# An antibody Fv against a phage head-tail adaptor

The target was a putative SPP1-family phage head-tail adaptor from Alphaproteobacteria: MTAGKLDRRALFQSPVSGDDGYGNQVTGEWKDEFTRWAGALFLKGGEAVLASRLEGKQPVVVTVRADSDTARITPEWRCAIDGRNYNIREIPRRSDNRLYLEFLAESGVAI

Our starting binder was this antibody Fv: VH: QVQLVESGGGVVQPGRSLRLSCAASGFTVSKYAMHWVRQAPGKGLEWVAVIFRYGNTTYSVDSVKGRFTISRDNSKNTLFLQMNSLRAEDTAVYYCAKEDEESMQPGRMDVWGQGTTVTVSS VL: QSVLTQPPSVSAAPGQKVTISCSGSSSNIGTELVSWYQQLPGTAPKLLIYDDIKRPSGIPDRFSGSKSGTSTTLGITGLQTGDEADYYCGTWDNRIDELVFGGGTKLTVL

Predicted complex (target, then binder):
């Protein structure tokens, strides 16, 4: 897939690992890692809709430029685009020209 | 013909406010990221602010945060810069600029206005 | 001091080649696409190069851009007296979330 237009600003966040001082894992906390220009292809139908219909999710294919920071993105992370959070669902794939990374992400909000 | 025309510059005292306008023709302002860039007398270019075409997300240079607000009125096809608490160091020619839609990413200003001059002095 | 560093001036004779450098960091030139602008005396800036190497319609091919690591270069061949201007590199900086310009380079054609 070609990179397309990177015309949205994405904030990438990693989950905070730790506990509450009682041995419990802290959940729901996120560390801001970096922001990047991103392309977002919001998937409308077909397999993405079918796989998501019982969960009410919005799948999106996100594209960013490959660099030493974006290389650290993992499926445990999320990104915020246009005020909405998207959970990253795969290890980012490098584009054919090796300049970009692409990955599937999903919002938990049903359309 | 794609064109940008700035207006609203003038001479003001420190601490006062000014609102700059940038009238666009030949394209629809809401389809592009739009920028303000300034240039102090005898100095280089300094980026001031951007408003993205998606949502009302804006960014600005640190020196103007909390004082300047970029906005647009899509019904008038016009970009604005509200400048509050003006300081002498804000003295500059202010240009508005349009993002290039054909570029891979924002930050490429392919159409510029002629500029409007803001002088902050007592 | 500018986030992006350019020489304050360069000069060359008509017909010759000149290069103008722009040095940055991994947070800007190293990760983002660079544009170059020409500002003739008394005028608004004009886009010369975008996406590191591309020329807008109407810009002659004697203007070229190149990039290596965290540095970018504007090349101008066949210098003409009408090329006397200030030249700026610009790009996005991901550390500070600002668009940044170099300090500008004055080109003199002698």
């Amino acid at each position: 897939m070609t990179a397309g237009k990177l015309d949205r600003r994405a904030l990438f966040q990693s989950p905070v690992s730790g506990d509450d001082g009682y041995g419990n894992q802290v959940t729901g906390e996120w560390k801001d890692e970096f922001t990047r220009w991103a392309g977002a292809l919001f998937l409308k139908g077909g397999e993405a809709v079918l796989a998501s219909r019982l969960e009410g999710k919005q799948p999106v294919v996100v594209t960013v430029r490959a660099d030493s920071d974006t290389a650290r993105i993992t499926p445990e992370w999320r990104c915020a685009i246009d005020g909405r959070n998207y959970n990253i669902r795969e290890i980012p794939r490098r584009s054919d020209n090796r300049l970009y990374l692409e990955f599937l992400a999903e919002s938990g909000v049903a359309i | 013909q794609v064109q940008l025309v700035e207006s609203g510059g003038g001479v003001v005292q420190p601490g006062r406010s000014l609102r700059l306008s940038c009238a666009a023709s030949g394209f629809t302002v809401s389809k592009y990221a739009m920028h303000w860039v300034r240039q102090a007398p005898g100095k280089g270019l300094e980026w001031v602010a951007v408003i993205f075409r998606y949502g009302n997300t804006t960014y600005s240079v640190d020196s103007v945060k909390g004082r300047f607000t970029i906005s647009r009125d899509n019904s008038k096809n016009t970009l604005f810069l509200q400048m509050n608490s003006l300081r002498a160091e804000d003295t500059a020619v202010y240009y508005c600029a349009k993002e290039d839609e054909e570029s891979m990413q924002p930050g490429r200003m392919d159409v510029w206005g002629q500029g409007t001059t803001v002088t902050v002095s007592s | 001091q500018s986030v992006l560093t350019q020489p304050p001036s360069v000069s060359a004779a008509p017909g010759q080649k000149v290069t103008i450098s722009c040095s940055g960091s991994s947070s800007n030139i190293g990760t983002e696409l660079v544009s170059w602008y020409q500002q003739l005396p008394g005028t608004a800036p004009k886009l010369l190069i975008y996406d590191d190497i591309k020329r807008p319609s109407g810009i002659p091919d004697r203007f070229s851009g190149s990039k290596s690591g965290t540095s970018t270069t504007l090349g101008i061949t066949g210098l003409q007296t009408g090329d006397e201007a200030d030249y700026y590199c610009g790009t996005w900086d991901n550390r500070i979330d600002e668009l940044v310009f170099g300090g500008g380079t004055k080109l003199t054609v002698l």

The site combined a target loop, Gly4 to Asp7, with strands bearing Arg9, Trp37 and Arg65. The heavy chain covered the loop, the light chain reached Arg65, and both met Arg9 and Trp37. Numbering here runs sequentially along each chain.

All the complexes were modelled, so structures and binding outcomes alike are predictions, not measurements. Each variant was built on the best design so far, the baseline, and compared with it.

## The light-chain face and CDR-H3

The light-chain glutamate 32 to phenylalanine variant showed greatly reduced predicted binding. In CDR-L1, the glutamate had only grazed target Arg36 and Trp37. With phenylalanine, the binder could not be placed reliably, so we had no new contacts to read. Perhaps this spot suited a polar group better than a bulky ring.

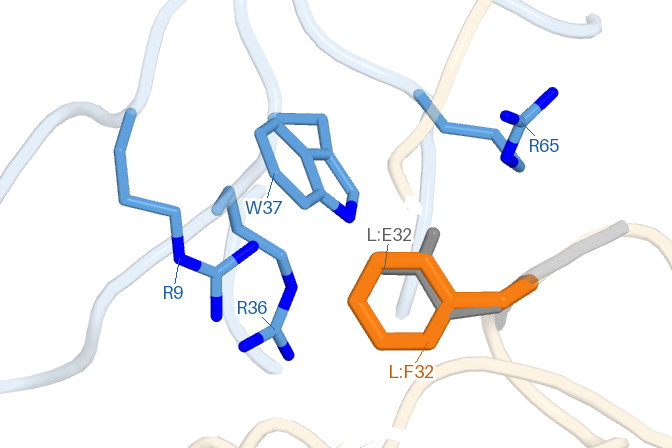
Light-chain glutamate 32 (gray) to phenylalanine (orange), laid onto the baseline pose, with target Arg9, Arg36, Trp37 and Arg65 in blue. Only one of the repeated predictions is pictured each time, with dashes for its possible hydrogen bonds; only those that persist from model to model count as bonds in the text.

Consider next heavy-chain glutamate 99 to aspartate with light-chain glutamate 32 to aspartate, which improved predicted binding. Both edits shortened an acid. Light-chain Asp32 now hydrogen-bonded to target Trp37, while position 99, in CDR-H3, still had no lasting contact. Heavy-chain Gln105 also settled against Trp37, and light-chain Thr31 left target Asp67. Neither edit could take sole credit, and both entered the baseline.

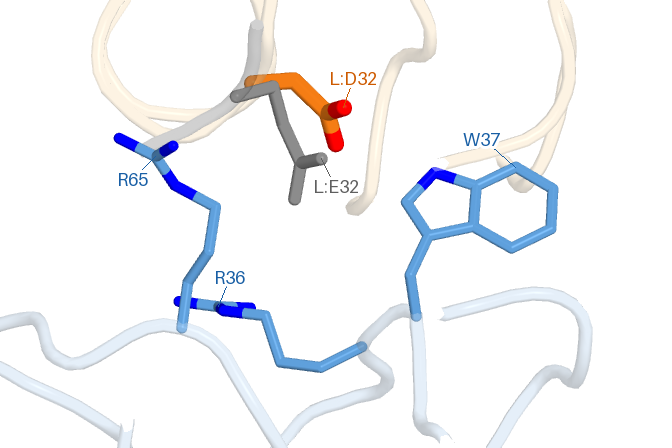
Light-chain glutamate 32 to aspartate, beside target Arg36, Trp37 and Arg65.

Relative to that baseline, heavy-chain threonine 57 to asparagine with light-chain asparagine 94 to tryptophan was predicted to bind far worse. Position 57, in CDR-H2, merely brushed target Asp82 either way. In CDR-L3, the tryptophan lay against target Phe34 and Arg36 and made a backbone hydrogen bond to Thr35. But target Arg9 lost both its hydrogen bond from Asn94 and its salt bridge with light-chain Asp97, which may have outweighed the new packing.

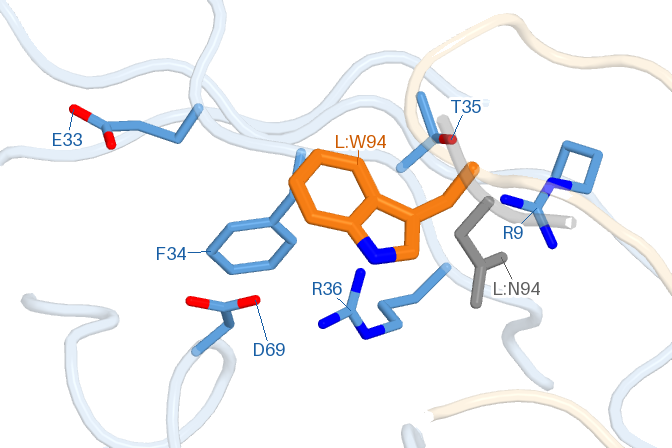
Light-chain asparagine 94 to tryptophan, with target Arg9, Phe34, Thr35 and Arg36.

Then came light-chain tryptophan 92 to tyrosine; computed affinity fell sharply from the baseline. This CDR-L3 tryptophan had rested on target Arg9 and Trp37, and the variant gave no dependable binding geometry. Plausibly, the broad indole spanned an arginine and an aromatic neighbour better than a smaller ring could.

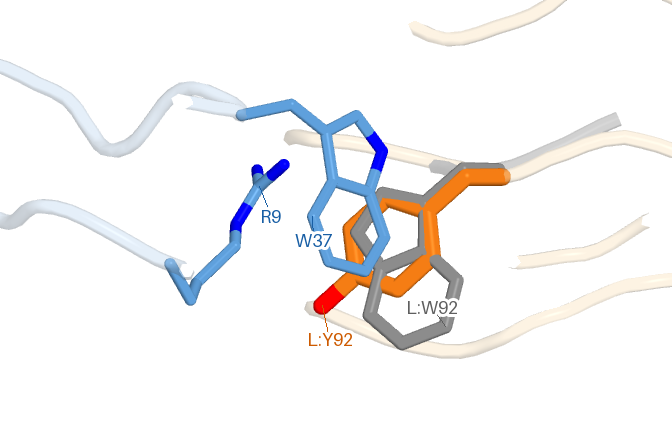
Light-chain tryptophan 92 to tyrosine, with target Arg9 and Trp37.

The heavy-chain arginine 108 to alanine variant's predicted affinity increased. Neither residue held a steady target contact, but the rest of CDR-H3 changed partners. Heavy-chain Asp99 gained a salt bridge with target Lys5, while heavy-chain Glu101 lost its backbone hydrogen bond to that lysine and heavy-chain Gln105 came off target Leu6. Removing a positive charge may have freed Asp99 to pair with the target. Ala108 was carried forward.

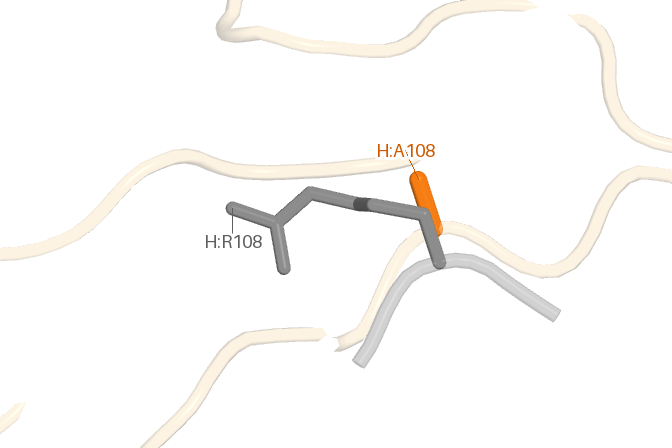
Heavy-chain arginine 108 to alanine, with no target residue near enough to draw.

## Around target Trp37

Heavy-chain phenylalanine 52 to methionine made the Fv a tighter binder than the baseline, by prediction. In CDR-H2, the ring had leaned on target Arg9 and Trp37; methionine lay against Asp7 and Trp37, perhaps fitting better because it could flex. Across the interface, light-chain Thr31 gained a backbone hydrogen bond to target Arg65. There were apparent costs too: light-chain Lys67 approached that like-charged arginine, and light-chain Asp32 lost its bond to Trp37. Met52 joined the baseline.

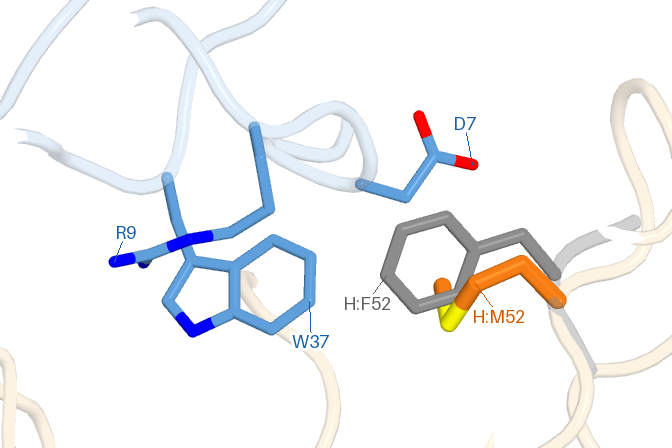
Heavy-chain phenylalanine 52 to methionine, among target Asp7, Arg9 and Trp37.

The variant pairing heavy-chain glutamine 105 to phenylalanine with light-chain tryptophan 92 to tyrosine showed reduced predicted binding. Gln105 had rested on target Trp37; phenylalanine added packing with Leu6 and Arg65 and a backbone hydrogen bond to Lys5. Tyrosine this time kept the tryptophan's partners, but light-chain Thr31 lost its bond to Arg65. So added contacts were no guarantee. Given its earlier result alone, the tyrosine was the natural suspect, though the phenylalanine's own effect remained unknown.

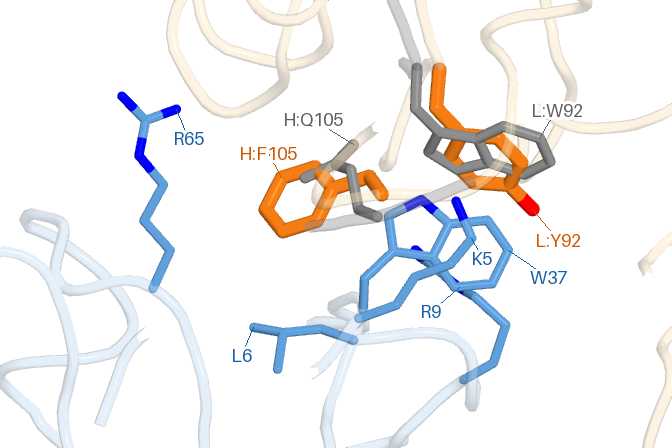
Heavy-chain glutamine 105 to phenylalanine and light-chain tryptophan 92 to tyrosine, with target Lys5, Leu6, Arg9, Trp37 and Arg65.

## Along the target's N-terminal loop

Now consider heavy-chain methionine 104 to glutamate with light-chain leucine 33 to tryptophan, which left predicted binding about where it was. In CDR-H3, glutamate kept the backbone-to-backbone hydrogen bond with target Leu6 and exchanged packing on Tyr100 for a hydrogen bond. In CDR-L1, tryptophan extended the leucine's contact with target Arg65 to Leu6 and Tyr100, and light-chain Asp52 gained a salt bridge with Arg65. The contacts did not explain the lack of gain, and neither edit was kept.

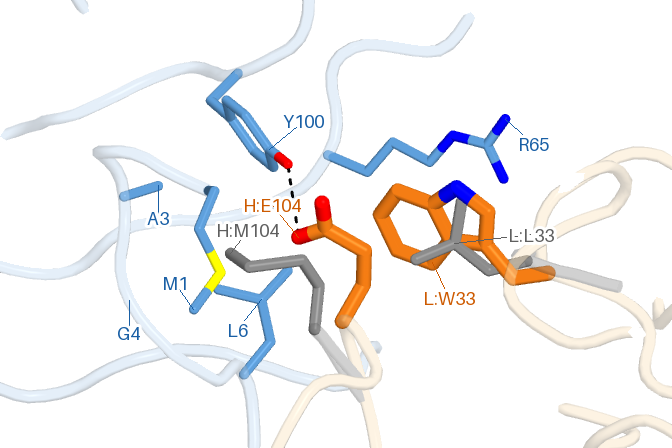
Heavy-chain methionine 104 to glutamate and light-chain leucine 33 to tryptophan, near target Leu6, Arg65 and Tyr100.

Relative to the baseline, heavy-chain methionine 104 to isoleucine was expected to bind about the same. The branched side chain touched target Met1 and Leu6 as well as Tyr100, and the main-chain bond to Leu6 persisted. That bond apparently mattered more than extra hydrophobic contact. Methionine stayed.

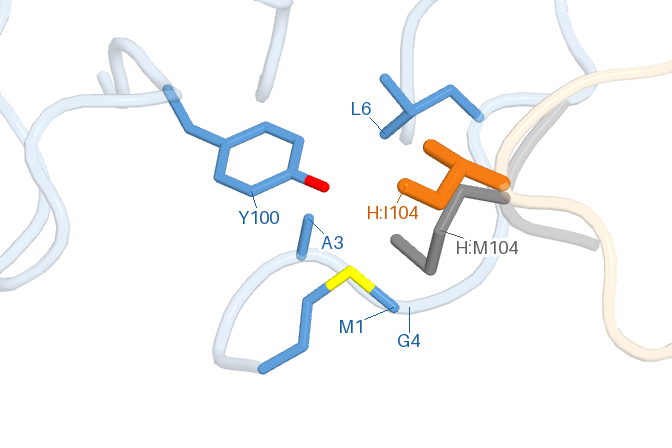
Heavy-chain methionine 104 to isoleucine, near target Met1, Leu6 and Tyr100.

Next was heavy-chain tyrosine 54 to histidine; modelled affinity roughly matched the baseline. The CDR-H2 tyrosine had lain across target Asp7 and Arg8. Histidine hydrogen-bonded to both and packed only against Arg8. Since polar groups give up water to form such bonds, the trade may have been even. Tyrosine was retained.

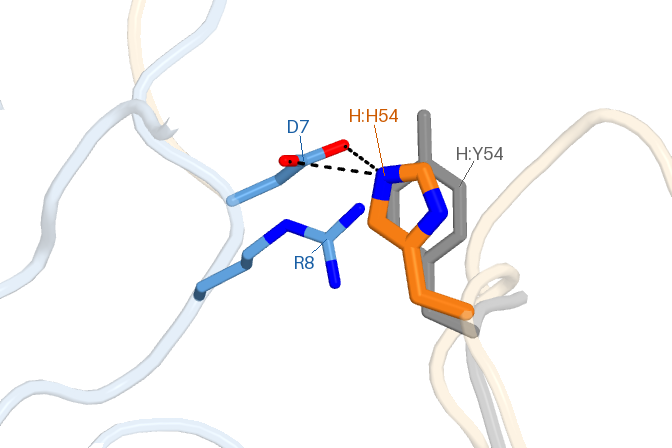
Heavy-chain tyrosine 54 to histidine, beside target Asp7 and Arg8.

The heavy-chain methionine 104 to tryptophan variant's computed affinity was essentially maintained. Packing moved from target Tyr100 to Gly4, and heavy-chain Ser103 lost a hydrogen bond to target Lys5. Again the backbone bond to Leu6 survived, suggesting that this position worked mainly through its main chain. The baseline stood.

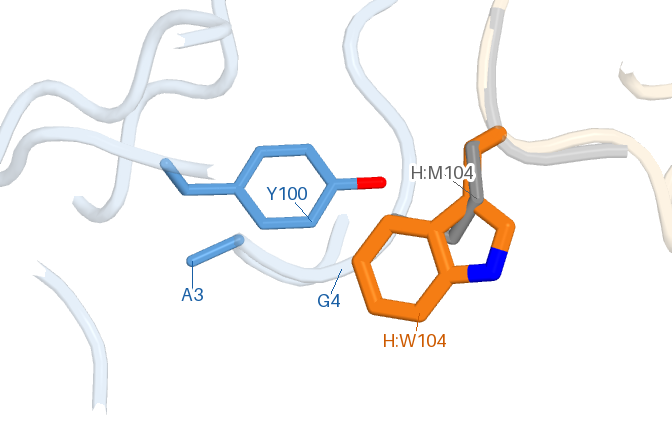
Heavy-chain methionine 104 to tryptophan, near target Ala3, Gly4 and Tyr100.

## Between target Trp37 and Arg65

Heavy-chain glutamine 105 to glutamate with light-chain asparagine 94 to leucine was predicted to make a looser binder. Glutamate stayed on target Trp37 and added a salt bridge with Arg65. Leucine, however, could not replace the asparagine's hydrogen bond to target Arg9 and only skimmed the surface. Light-chain Trp92 also slipped off Arg9, and light-chain Thr31 off target Asp67. Once more, a disturbance around Arg9 was a plausible cause.

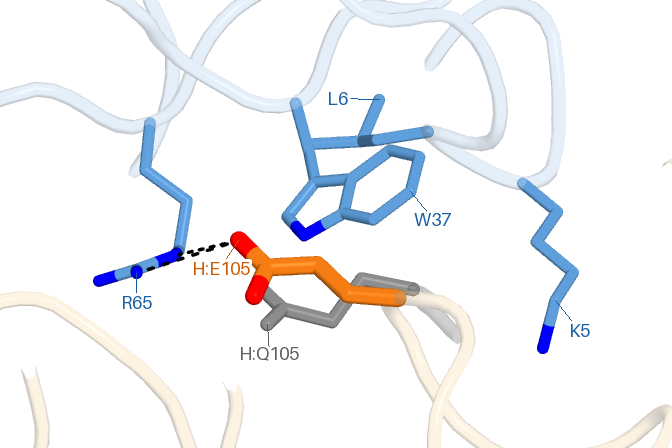
Heavy-chain glutamine 105 to glutamate, with target Lys5, Leu6, Trp37 and Arg65.

The variant with light-chain aspartate 32 to asparagine and light-chain aspartate 52 to glycine showed practically unchanged predicted binding. Position 32 only brushed target Trp37 before and after, and position 52, in CDR-L2, had no stable partner in either form. Neither charge seemed necessary here, and the edits were not kept.

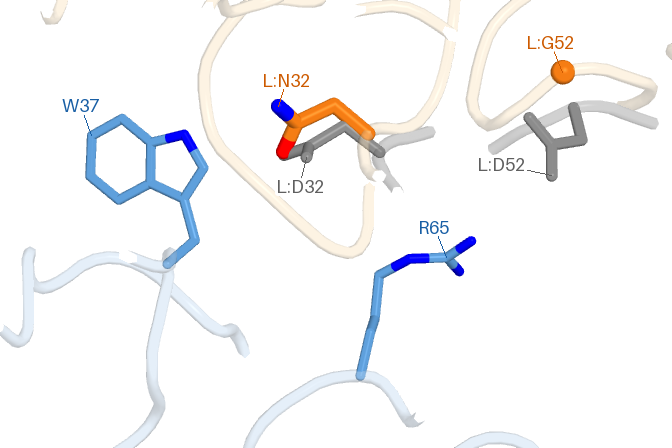
Light-chain aspartate 32 to asparagine and aspartate 52 to glycine, with target Trp37 and Arg65.

Consider heavy-chain serine 103 to aspartate with heavy-chain proline 106 to aspartate, which greatly worsened predicted binding. In CDR-H3, the serine had hydrogen-bonded to target Lys5, and the proline had nestled against Asp7 and Trp37. The binder now sat differently, with both aspartates scarcely reaching target Arg65. Losing proline's rigidity, or putting an acid beside Asp7, could have been responsible, but the edits were not separated.

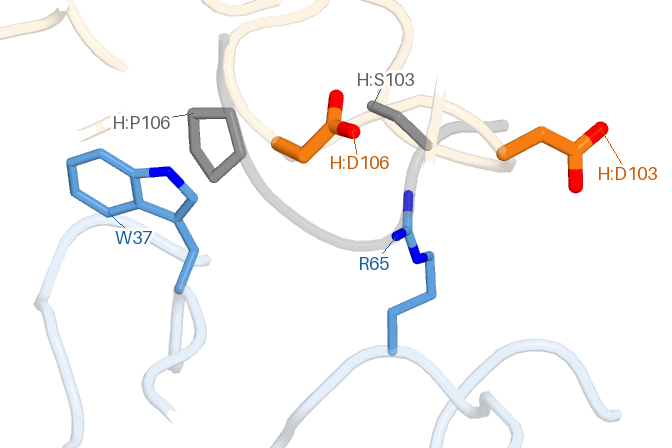
Heavy-chain serine 103 and proline 106, each to aspartate, with the baseline laid onto the variant's pose near target Trp37 and Arg65.

## The whole interface

The best design carried heavy-chain Met52, Asp99 and Ala108 with light-chain Asp32, and was predicted to bind far better than the start, with a confidently modelled interface.

Its sequence was: VH: QVQLVESGGGVVQPGRSLRLSCAASGFTVSKYAMHWVRQAPGKGLEWVAVIMRYGNTTYSVDSVKGRFTISRDNSKNTLFLQMNSLRAEDTAVYYCAKDDEESMQPGAMDVWGQGTTVTVSS VL: QSVLTQPPSVSAAPGQKVTISCSGSSSNIGTDLVSWYQQLPGTAPKLLIYDDIKRPSGIPDRFSGSKSGTSTTLGITGLQTGDEADYYCGTWDNRIDELVFGGGTKLTVL

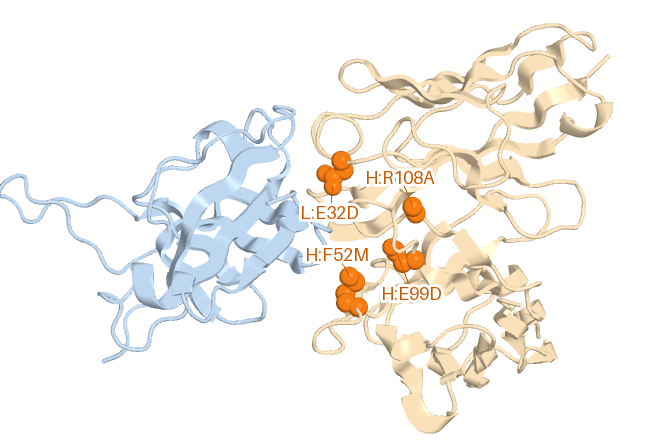
The final complex, with the target pale blue, the binder pale orange and side chains that differ from the start as orange spheres.

So what did this target want? The predictions favored a broad aromatic at light-chain 92, spanning target Arg9 and Trp37, with light-chain Asn94 and Asp97 as polar partners for that arginine. They favored flexible heavy-chain Met52 and compact Pro106 against target Asp7 and Trp37. Along the target loop, heavy-chain Asp99 and Ser103 held Lys5, heavy-chain Arg53 paired with Asp7, and the backbone of heavy-chain 104 bonded to Leu6 with every side chain tried.

They also preferred alanine to arginine at heavy-chain 108, and accepted a small polar residue at light-chain 32. They argued against a bulky ring there, a smaller ring at light-chain 92, paired acids at heavy-chain 103 and 106, and combinations that stripped target Arg9 of its polar partners.